Client: The target is bacterial large ribosomal subunit protein uL23: MPSNRDIILQPVISEKSVRLKEQNKYVFKVDWNANSTEIGKSIEERFKTKVVKVNIIKMPGKKKSLGRYSGKTAHWKKAIVTLKKGEKIKELENI

The starting nanobody is: EVQLVESGGGLVQPGGSLRLSCAASGFTFIGYSMSWVRQAPGKGLEWVATIASLSPRADYVDSVKGRFTISRDNAKKSLYLQMNSLRAEDTAVYYCAASNDYGAREPEEFDYRGQGTLVTVSS

Predicted complex (target, then binder):
Amino acid sequence: MPSNRDIILQPVISEKSVRLKEQNKYVFKVDWNANSTEIGKSIEERFKTKVVKVNIIKMPGKKKSLGRYSGKTAHWKKAIVTLKKGEKIKELENI
Amino acid sequence: EVQLVESGGGLVQPGGSLRLSCAASGFTFIGYSMSWVRQAPGKGLEWVATIASLSPRADYVDSVKGRFTISRDNAKKSLYLQMNSLRAEDTAVYYCAASNDYGAREPEEFDYRGQGTLVTVSS
């Protein structure tokens, strides 16, 4: 339980991200505080695959209603995860 | 056609429990963060909870923390809300909602929303 870090939030599904799959690249929304090493390990463990590169993209955030919900506000960034040649994430192939 | 169909609402006494369900169809469920939002009589929509699609990460509005638990089953394309220790202020129509952005909280940020299920907490 302490070792369970909820880093990977959801896949990004767009025309661009679908084209990136042709290059063995998958786009995820991830926790703001995660570094590339943590993201890579999380993907490898979650999907039983091999990651060779993680590129983190900080999104210029929409200025959303700061303070409108004073509870926890989710902060996230994008990560482009490049898999080892020949690797696929089967759970994301039919989307 | 996208459908989100909520169920499990009803009349319950303060301190009681209910479990809401939402059946989803017509879109790629695993690609979306899922949320519950609610609307009390005469009020606007209030975000309640959100759960990620690829991890158990969830966030809650402060007023329900410790009492409500959001969960999902990707194989069944279903979203749930376990509501314990219910209070009169929890009375509302509860809506299942989907967004491709985990951070979505405002009504205009959700891509899809169901028709709602009524929860009434009254002695």
């Amino acid at each position: 339980m302490p070792s369970n870090r909820d880093i990977i939030l959801q896949p990004v599904i767009s025309e661009k991200s679908v084209r990136l799959k042709e290059q063995n690249k998958y786009v995820f929304k991830v926790d703001w505080n995660a570094n590339s090493t943590e993201i890579g390990k999380s993907i490898e463990e979650r999907f039983k695959t091999k990651v060779v590169k993680v590129n983190i993209i900080k999104m210029p955030g929409k200025k959303k209603s700061l303070g409108r919900y004073s509870g926890k506000t989710a902060h996230w960034k994008k990560a482009i995860v490049t898999l080892k040649k020949g690797e696929k994430i089967k759970e994301l192939e039919n989307i | 056609e996208v459908q989100l169909v909520e169920s499990g609402g009803g009349l319950v006494q303060p301190g009681g429990s209910l479990r809401l369900s939402c059946a989803a169809s017509g879109f790629t469920f695993i690609g979306y963060s899922m949320s519950w939002v609610r609307q009390a009589p005469g009020k606007g929509l209030e975000w309640v909870a959100t759960i990620a699609s690829l991890s158990p990460r969830a966030d809650y509005v402060d007023s329900v923390k410790g009492r409500f638990t959001i969960s999902r089953d990707n194989a069944k394309k279903s979203l749930y809300l376990q509501m314990n220790s219910l209070r009169a202020e929890d009375t509302a129509v509860y809506y299942c909602a989907a967004s491709n952005d985990y951070g979505a909280r405002e009504p205009e940020e959700f891509d899809y929303r169901g028709q709602g299920t009524l929860v009434t907490v009254s002695s």

Consultant: Every structure and outcome here comes from computational prediction, not measurement.

Client: The first step is S53I, numbering each chain sequentially. Ser53 in CDR2 hydrogen-bonds to the backbone of target Leu9 through both backbone and side chain. Does binding rise?

Consultant: No, predicted binding falls sharply, and no reliable bound arrangement emerges. Isoleucine lacks the bonding hydroxyl and probably crowds the paired backbones.

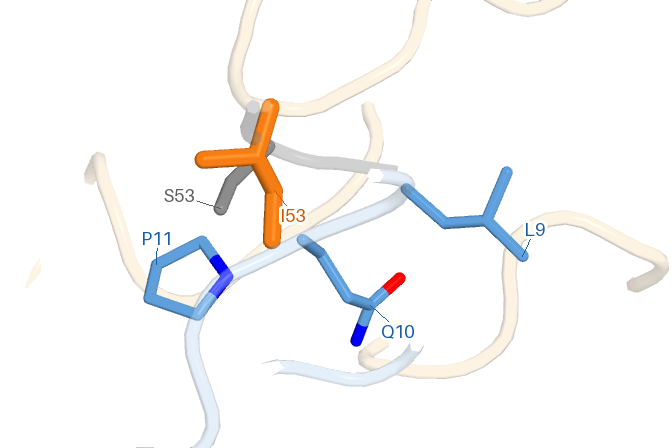
S53I is shown near target Leu9, Gln10 and Pro11, with the old side chain gray, the new one orange and target residues blue. Each close-up shows one of several predicted models, with close polar atoms joined by dashes; the text follows the consensus of the predictions, so the two can differ.

Client: Arg105 in CDR3 rests against target Tyr69. Can I order R105N without worrying about losing binding?

Consultant: Yes, binding is expected to hold steady. Binder Asn105 hydrogen-bonds to target Lys64, which also gains a salt bridge with binder Glu109, perhaps offsetting the lost packing. The mutation isn't kept.

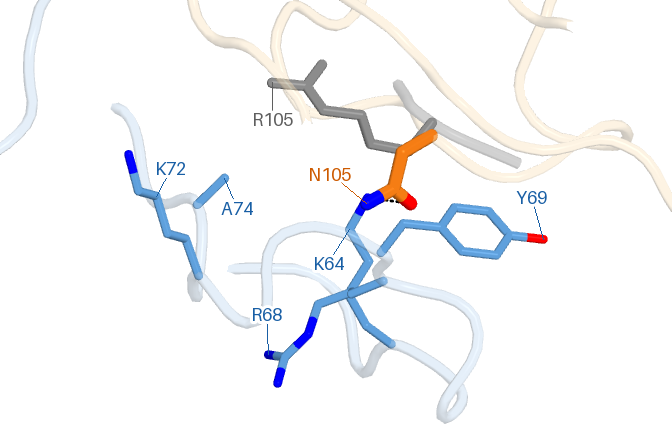
R105N is shown with target Lys64 and Tyr69.

Client: Pro56 in CDR2 grazes target Asp6. Is P56E an upgrade over the parent sequence?

Consultant: No, it's a predicted sideways move and isn't adopted. Glu56 adds a salt bridge and a backbone hydrogen bond with target Arg5, but shedding water may cancel their benefit.

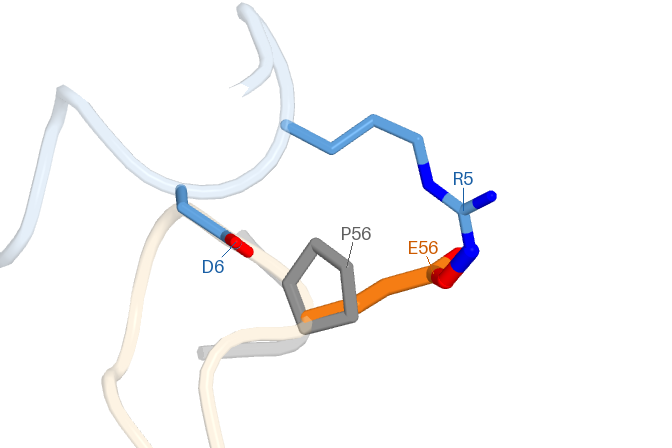
P56E is shown beside target Arg5 and Asp6.

Client: Asp59 in CDR2 only brushes target Lys72. Would D59S disrupt binding?

Consultant: No, modelled binding looks undisturbed. Ser59 makes no lasting contact, suggesting this position contributes little. The parent sequence stays.

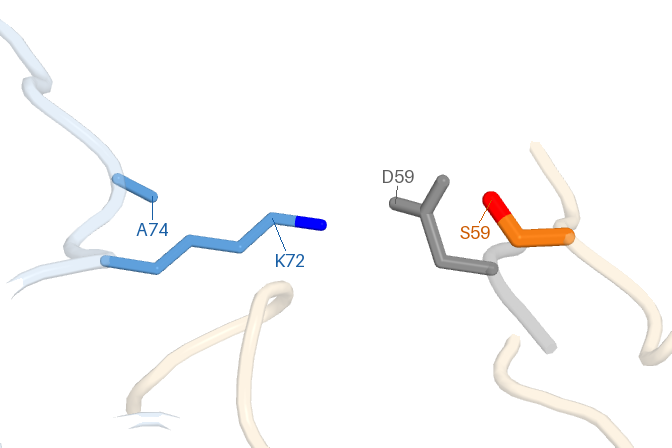
D59S is shown with target Lys72 and Ala74.

Client: Glu108 in CDR3 has no stable target contact. Determine whether binding rises after E108W.

Consultant: Yes, predicted binding rises. Trp108 lies against target Leu66 and Tyr69, where its broad ring probably buries nonpolar surface. It joins the parent sequence.

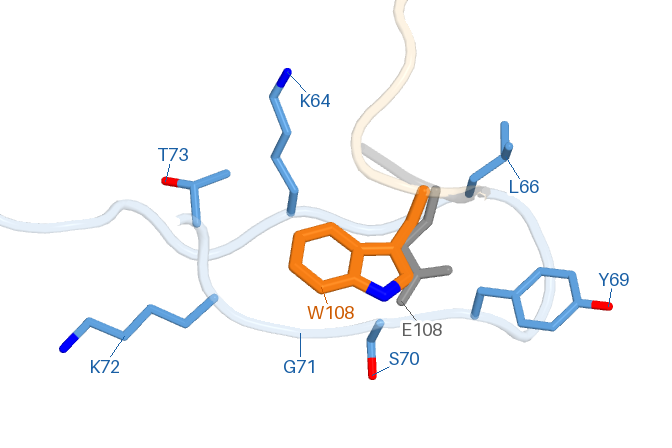
E108W is shown near target Leu66 and Tyr69, with the old binder overlaid on the new pose.

Client: Ser55 in CDR2 contacts target Asp6 and hydrogen-bonds to the backbone of target Ile8. Can I safely order S55W?

Consultant: No, predicted binding drops steeply, leaving no dependable pose. Tryptophan removes the hydroxyl and is probably too bulky, so serine stays.

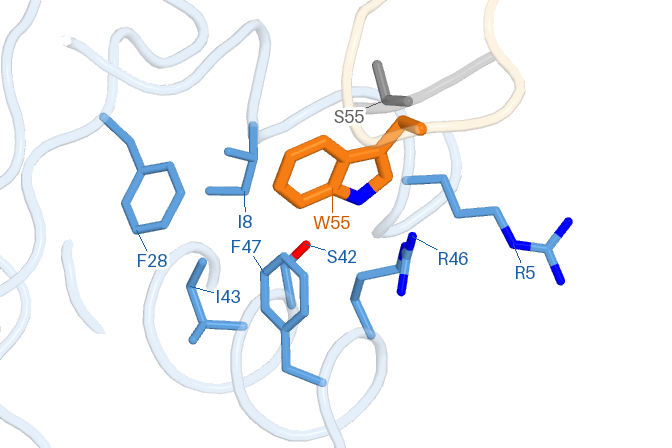
S55W is shown among target Arg5, Ile8, Arg46 and Phe47.

Client: Leu54 in CDR2 nestles among target Ile8, Leu9, Gln10, Pro11, Phe28 and Phe47, its backbone bonding to target Leu9 and Arg46. Is L54F an upgrade?

Consultant: No, it's a large predicted downgrade, without a convincing complex. This mostly hydrophobic pocket seems to fit leucine but not a larger, rigid ring. Leucine remains.

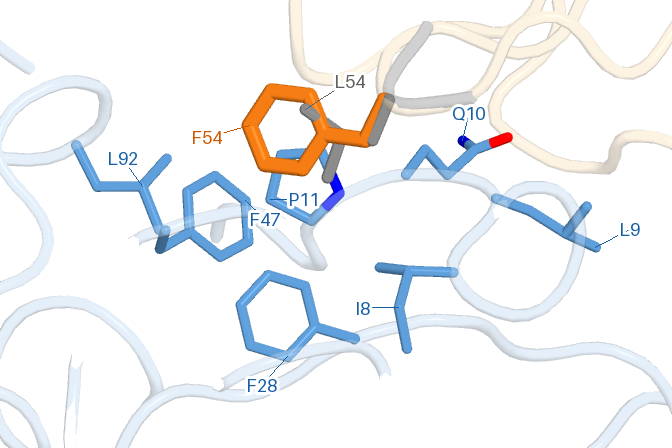
L54F is shown among target Pro11, Phe28 and Phe47.

Client: In CDR3, the Asn100 backbone hydrogen-bonds to target Gln10 and Lys29, while Asp101 now only skims those residues and target Thr73. Would N100L+D101N disrupt binding?

Consultant: No, it enhances computed binding, and both mutations carry forward. Leu100 keeps the backbone bonds and Asn101 bonds to the backbone of target Ala74, though binder Thr28 loses target Ile95. The new bond may help, but neither mutation is tested alone.

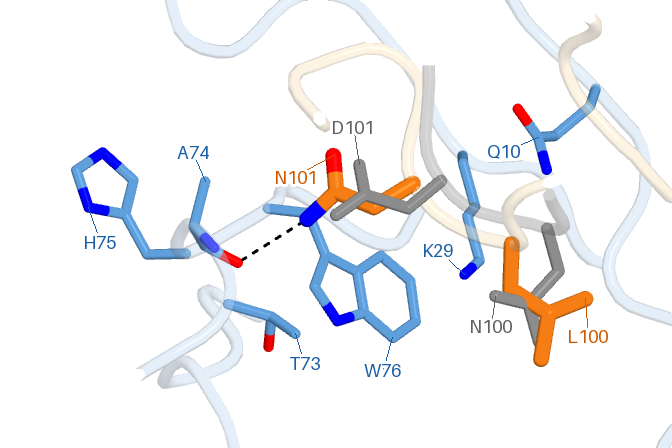
N100L+D101N is shown with target Gln10, Lys29 and Ala74.

Client: Ser33 in CDR1 hydrogen-bonds to target Gln10. In CDR3, Asn101 bonds to target Ala74 and Pro107 leans on target Tyr69. Does binding rise after S33Q+N101D+P107E?

Consultant: No, predicted binding falls, so all three are dropped. Gln33 hardly reaches target Gln10, Asp101 forms a salt bridge with target Lys64 and touches Thr73, and Glu107 meets target Leu66. Binder Ser55 loses its bond to target Ile8, and binder Arg57 loses target Asp6. Those losses may outweigh the gains, but no single mutation can be blamed.

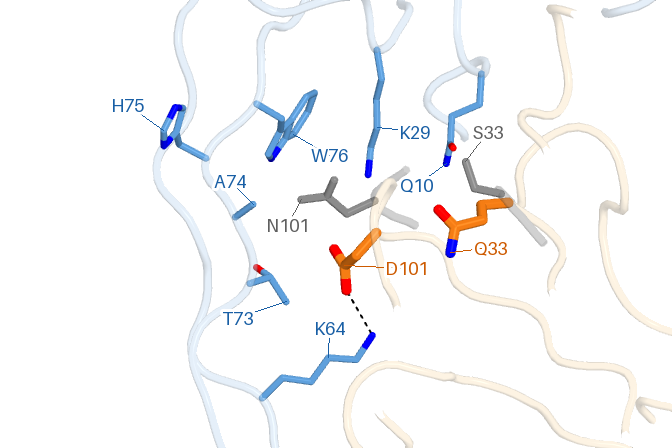
S33Q+N101D is shown with target Gln10, Lys64 and Thr73.

Client: Gly31 in CDR1 makes a backbone hydrogen bond to target Gln10. Can I order G31A without losing binding?

Consultant: Yes, modelled binding holds steady. Ala31 keeps the bond and touches target Ile13, which binder Thr28 releases, plausibly an even trade. The parent sequence is unchanged.

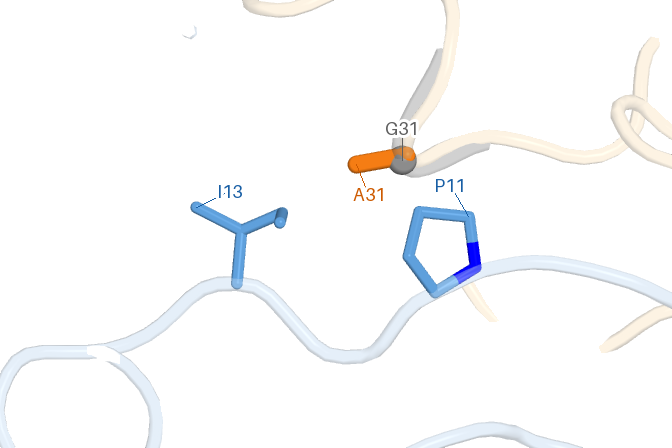
G31A is shown beside target Pro11 and Ile13.

Client: Binder Ser55 still touches target Asp6 and bonds to target Ile8. Is S55V an upgrade?

Consultant: No, it's a severe predicted downgrade and is discarded. Val55 contacts target Arg5, Asp6, Ile8 and Leu9, and binder Thr28 regains target Ile95, but the hydrogen bond is gone. Together with tryptophan, this suggests packing cannot replace the small hydroxyl.

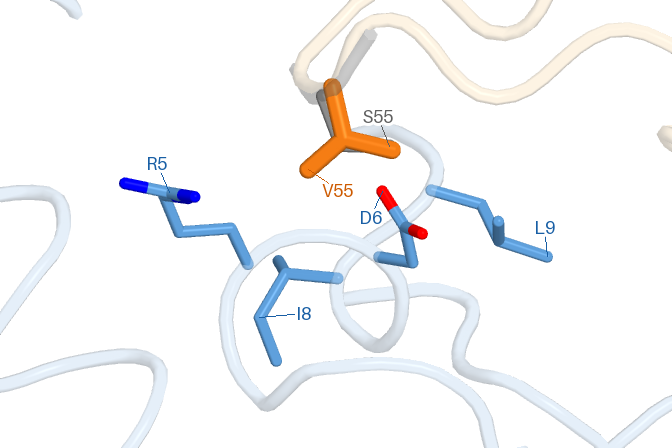
S55V is shown among target Arg5, Asp6, Ile8 and Leu9.

Client: Binder Trp108 now lies along target Lys64, Ser65, Tyr69, Ser70 and Gly71, and hydrogen-bonds to the backbone of target Lys72. Would W108S disrupt binding?

Consultant: Yes, binding is predicted to suffer. Ser108 retains only a glancing contact with target Lys64, although binder Thr28 recovers target Ile95. Serine seems too small to cover this surface, so tryptophan stays.

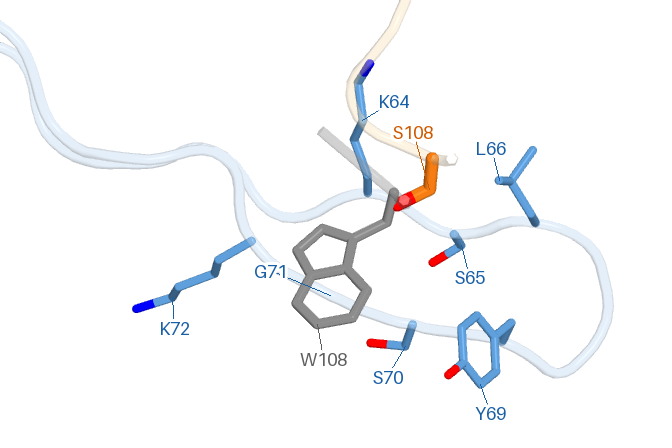
W108S is shown with target Lys64, Tyr69 and Lys72.

Client: Binder Ser53 bonds to target Leu9, and the binder's Leu100 backbone to target Gln10 and Lys29. Determine whether binding rises after S53R+L100I.

Consultant: No, predicted binding plunges, with no trustworthy pose, and neither mutation is kept. Losing Ser53 is a plausible cause given S53I, but Ile100 may contribute.

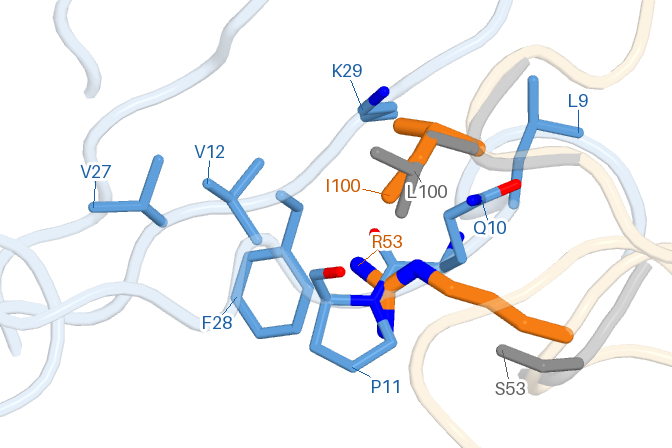
S53R+L100I is overlaid on the earlier design's pose near target Leu9, Gln10 and Lys29.

Client: Binder Gly31 still has its backbone bond to target Gln10. Is G31N safe to order?

Consultant: No, expected binding drops greatly, so glycine stays. Asn31 keeps the bond and takes over target Ile13 from binder Thr28, just as alanine does, so contacts don't explain the difference. A larger polar group may sit poorly beside that hydrophobic residue.

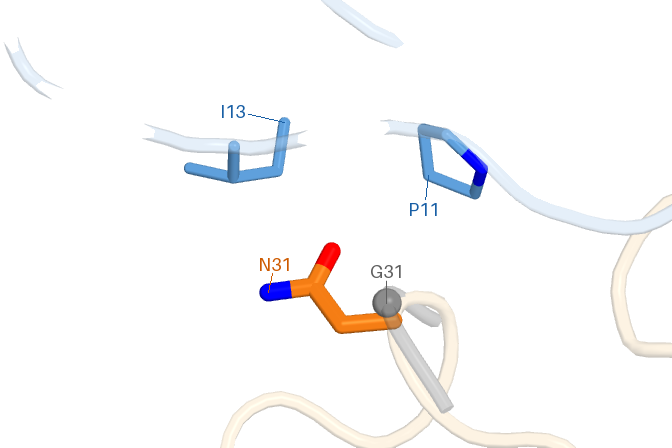
G31N is shown beside target Pro11 and Ile13.

Client: Binder Ser33 hydrogen-bonds to target Gln10. Is S33A an upgrade over the parent sequence?

Consultant: Yes, it's a predicted upgrade and carries forward. Ala33 loses the bond and scarcely meets target Gln10, so contacts don't account for the gain. Perhaps burying the hydroxyl costs more than its bond returns.

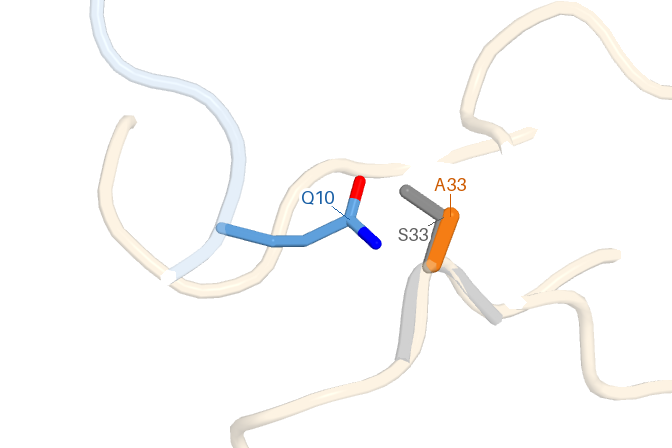
S33A is shown next to target Gln10.

Client: In CDR1, Thr28 touches target Ile13, Ile30 touches target Pro11 and Ile95, and Gly31 bonds to target Gln10. Would T28I+I30L+G31A disrupt binding?

Consultant: No, it enhances predicted binding, and all three are kept. Ile28 reaches target Ile95, Leu30 retains both contacts, and Ala31 keeps its bond while covering target Ile13. Binder Ser55 also gains a bond to the backbone of target Arg5. Fuller hydrophobic coverage may explain the gain, but the credit belongs to the set, since G31A alone is neutral in an earlier parent sequence.

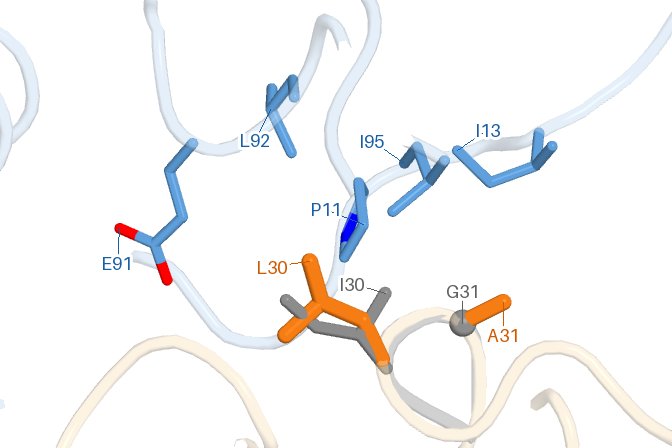
I30L+G31A is shown with target Pro11, Ile13 and Ile95.

Client: Which design is best overall?

Consultant: The one carrying T28I+I30L+G31A+S33A+N100L+D101N+E108W, with a confidently modelled interface and far better predicted binding than the start: EVQLVESGGGLVQPGGSLRLSCAASGFIFLAYAMSWVRQAPGKGLEWVATIASLSPRADYVDSVKGRFTISRDNAKKSLYLQMNSLRAEDTAVYYCAASLNYGAREPWEFDYRGQGTLVTVSS

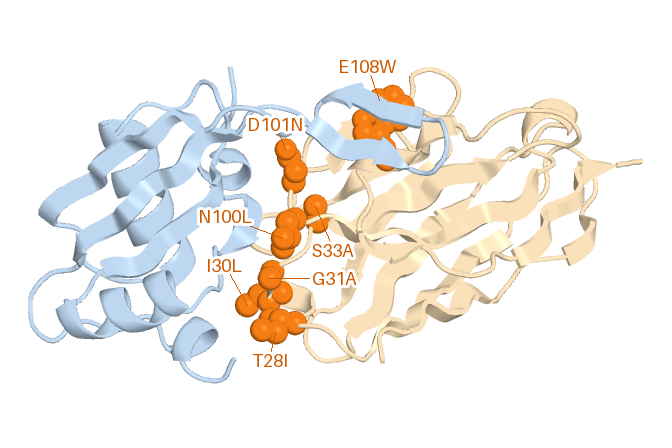
The final complex is shown with the target pale blue, the binder pale orange and side chains that differ from the start as orange spheres.

Client: What does this target want from a binder?

Consultant: The predictions favor a CDR2 core of Ser53, Leu54 and Ser55, with small hydroxyls bonding to the target backbone on either side of a pocket-filling leucine. In CDR3 they favor a large aromatic at 108 against target Tyr69 and its neighbors, plus Leu100 paired with Asn101. In CDR1 they favor alanine at 33 and nonpolar residues at 28, 30 and 31 together, facing target Pro11, Ile13 and Ile95.

The mutations tried at binder positions 56, 59 and 105 make little computed difference, even with added salt bridges. The predictions argue against bulkier replacements in the CDR2 core, asparagine at 31 and shrinking Trp108.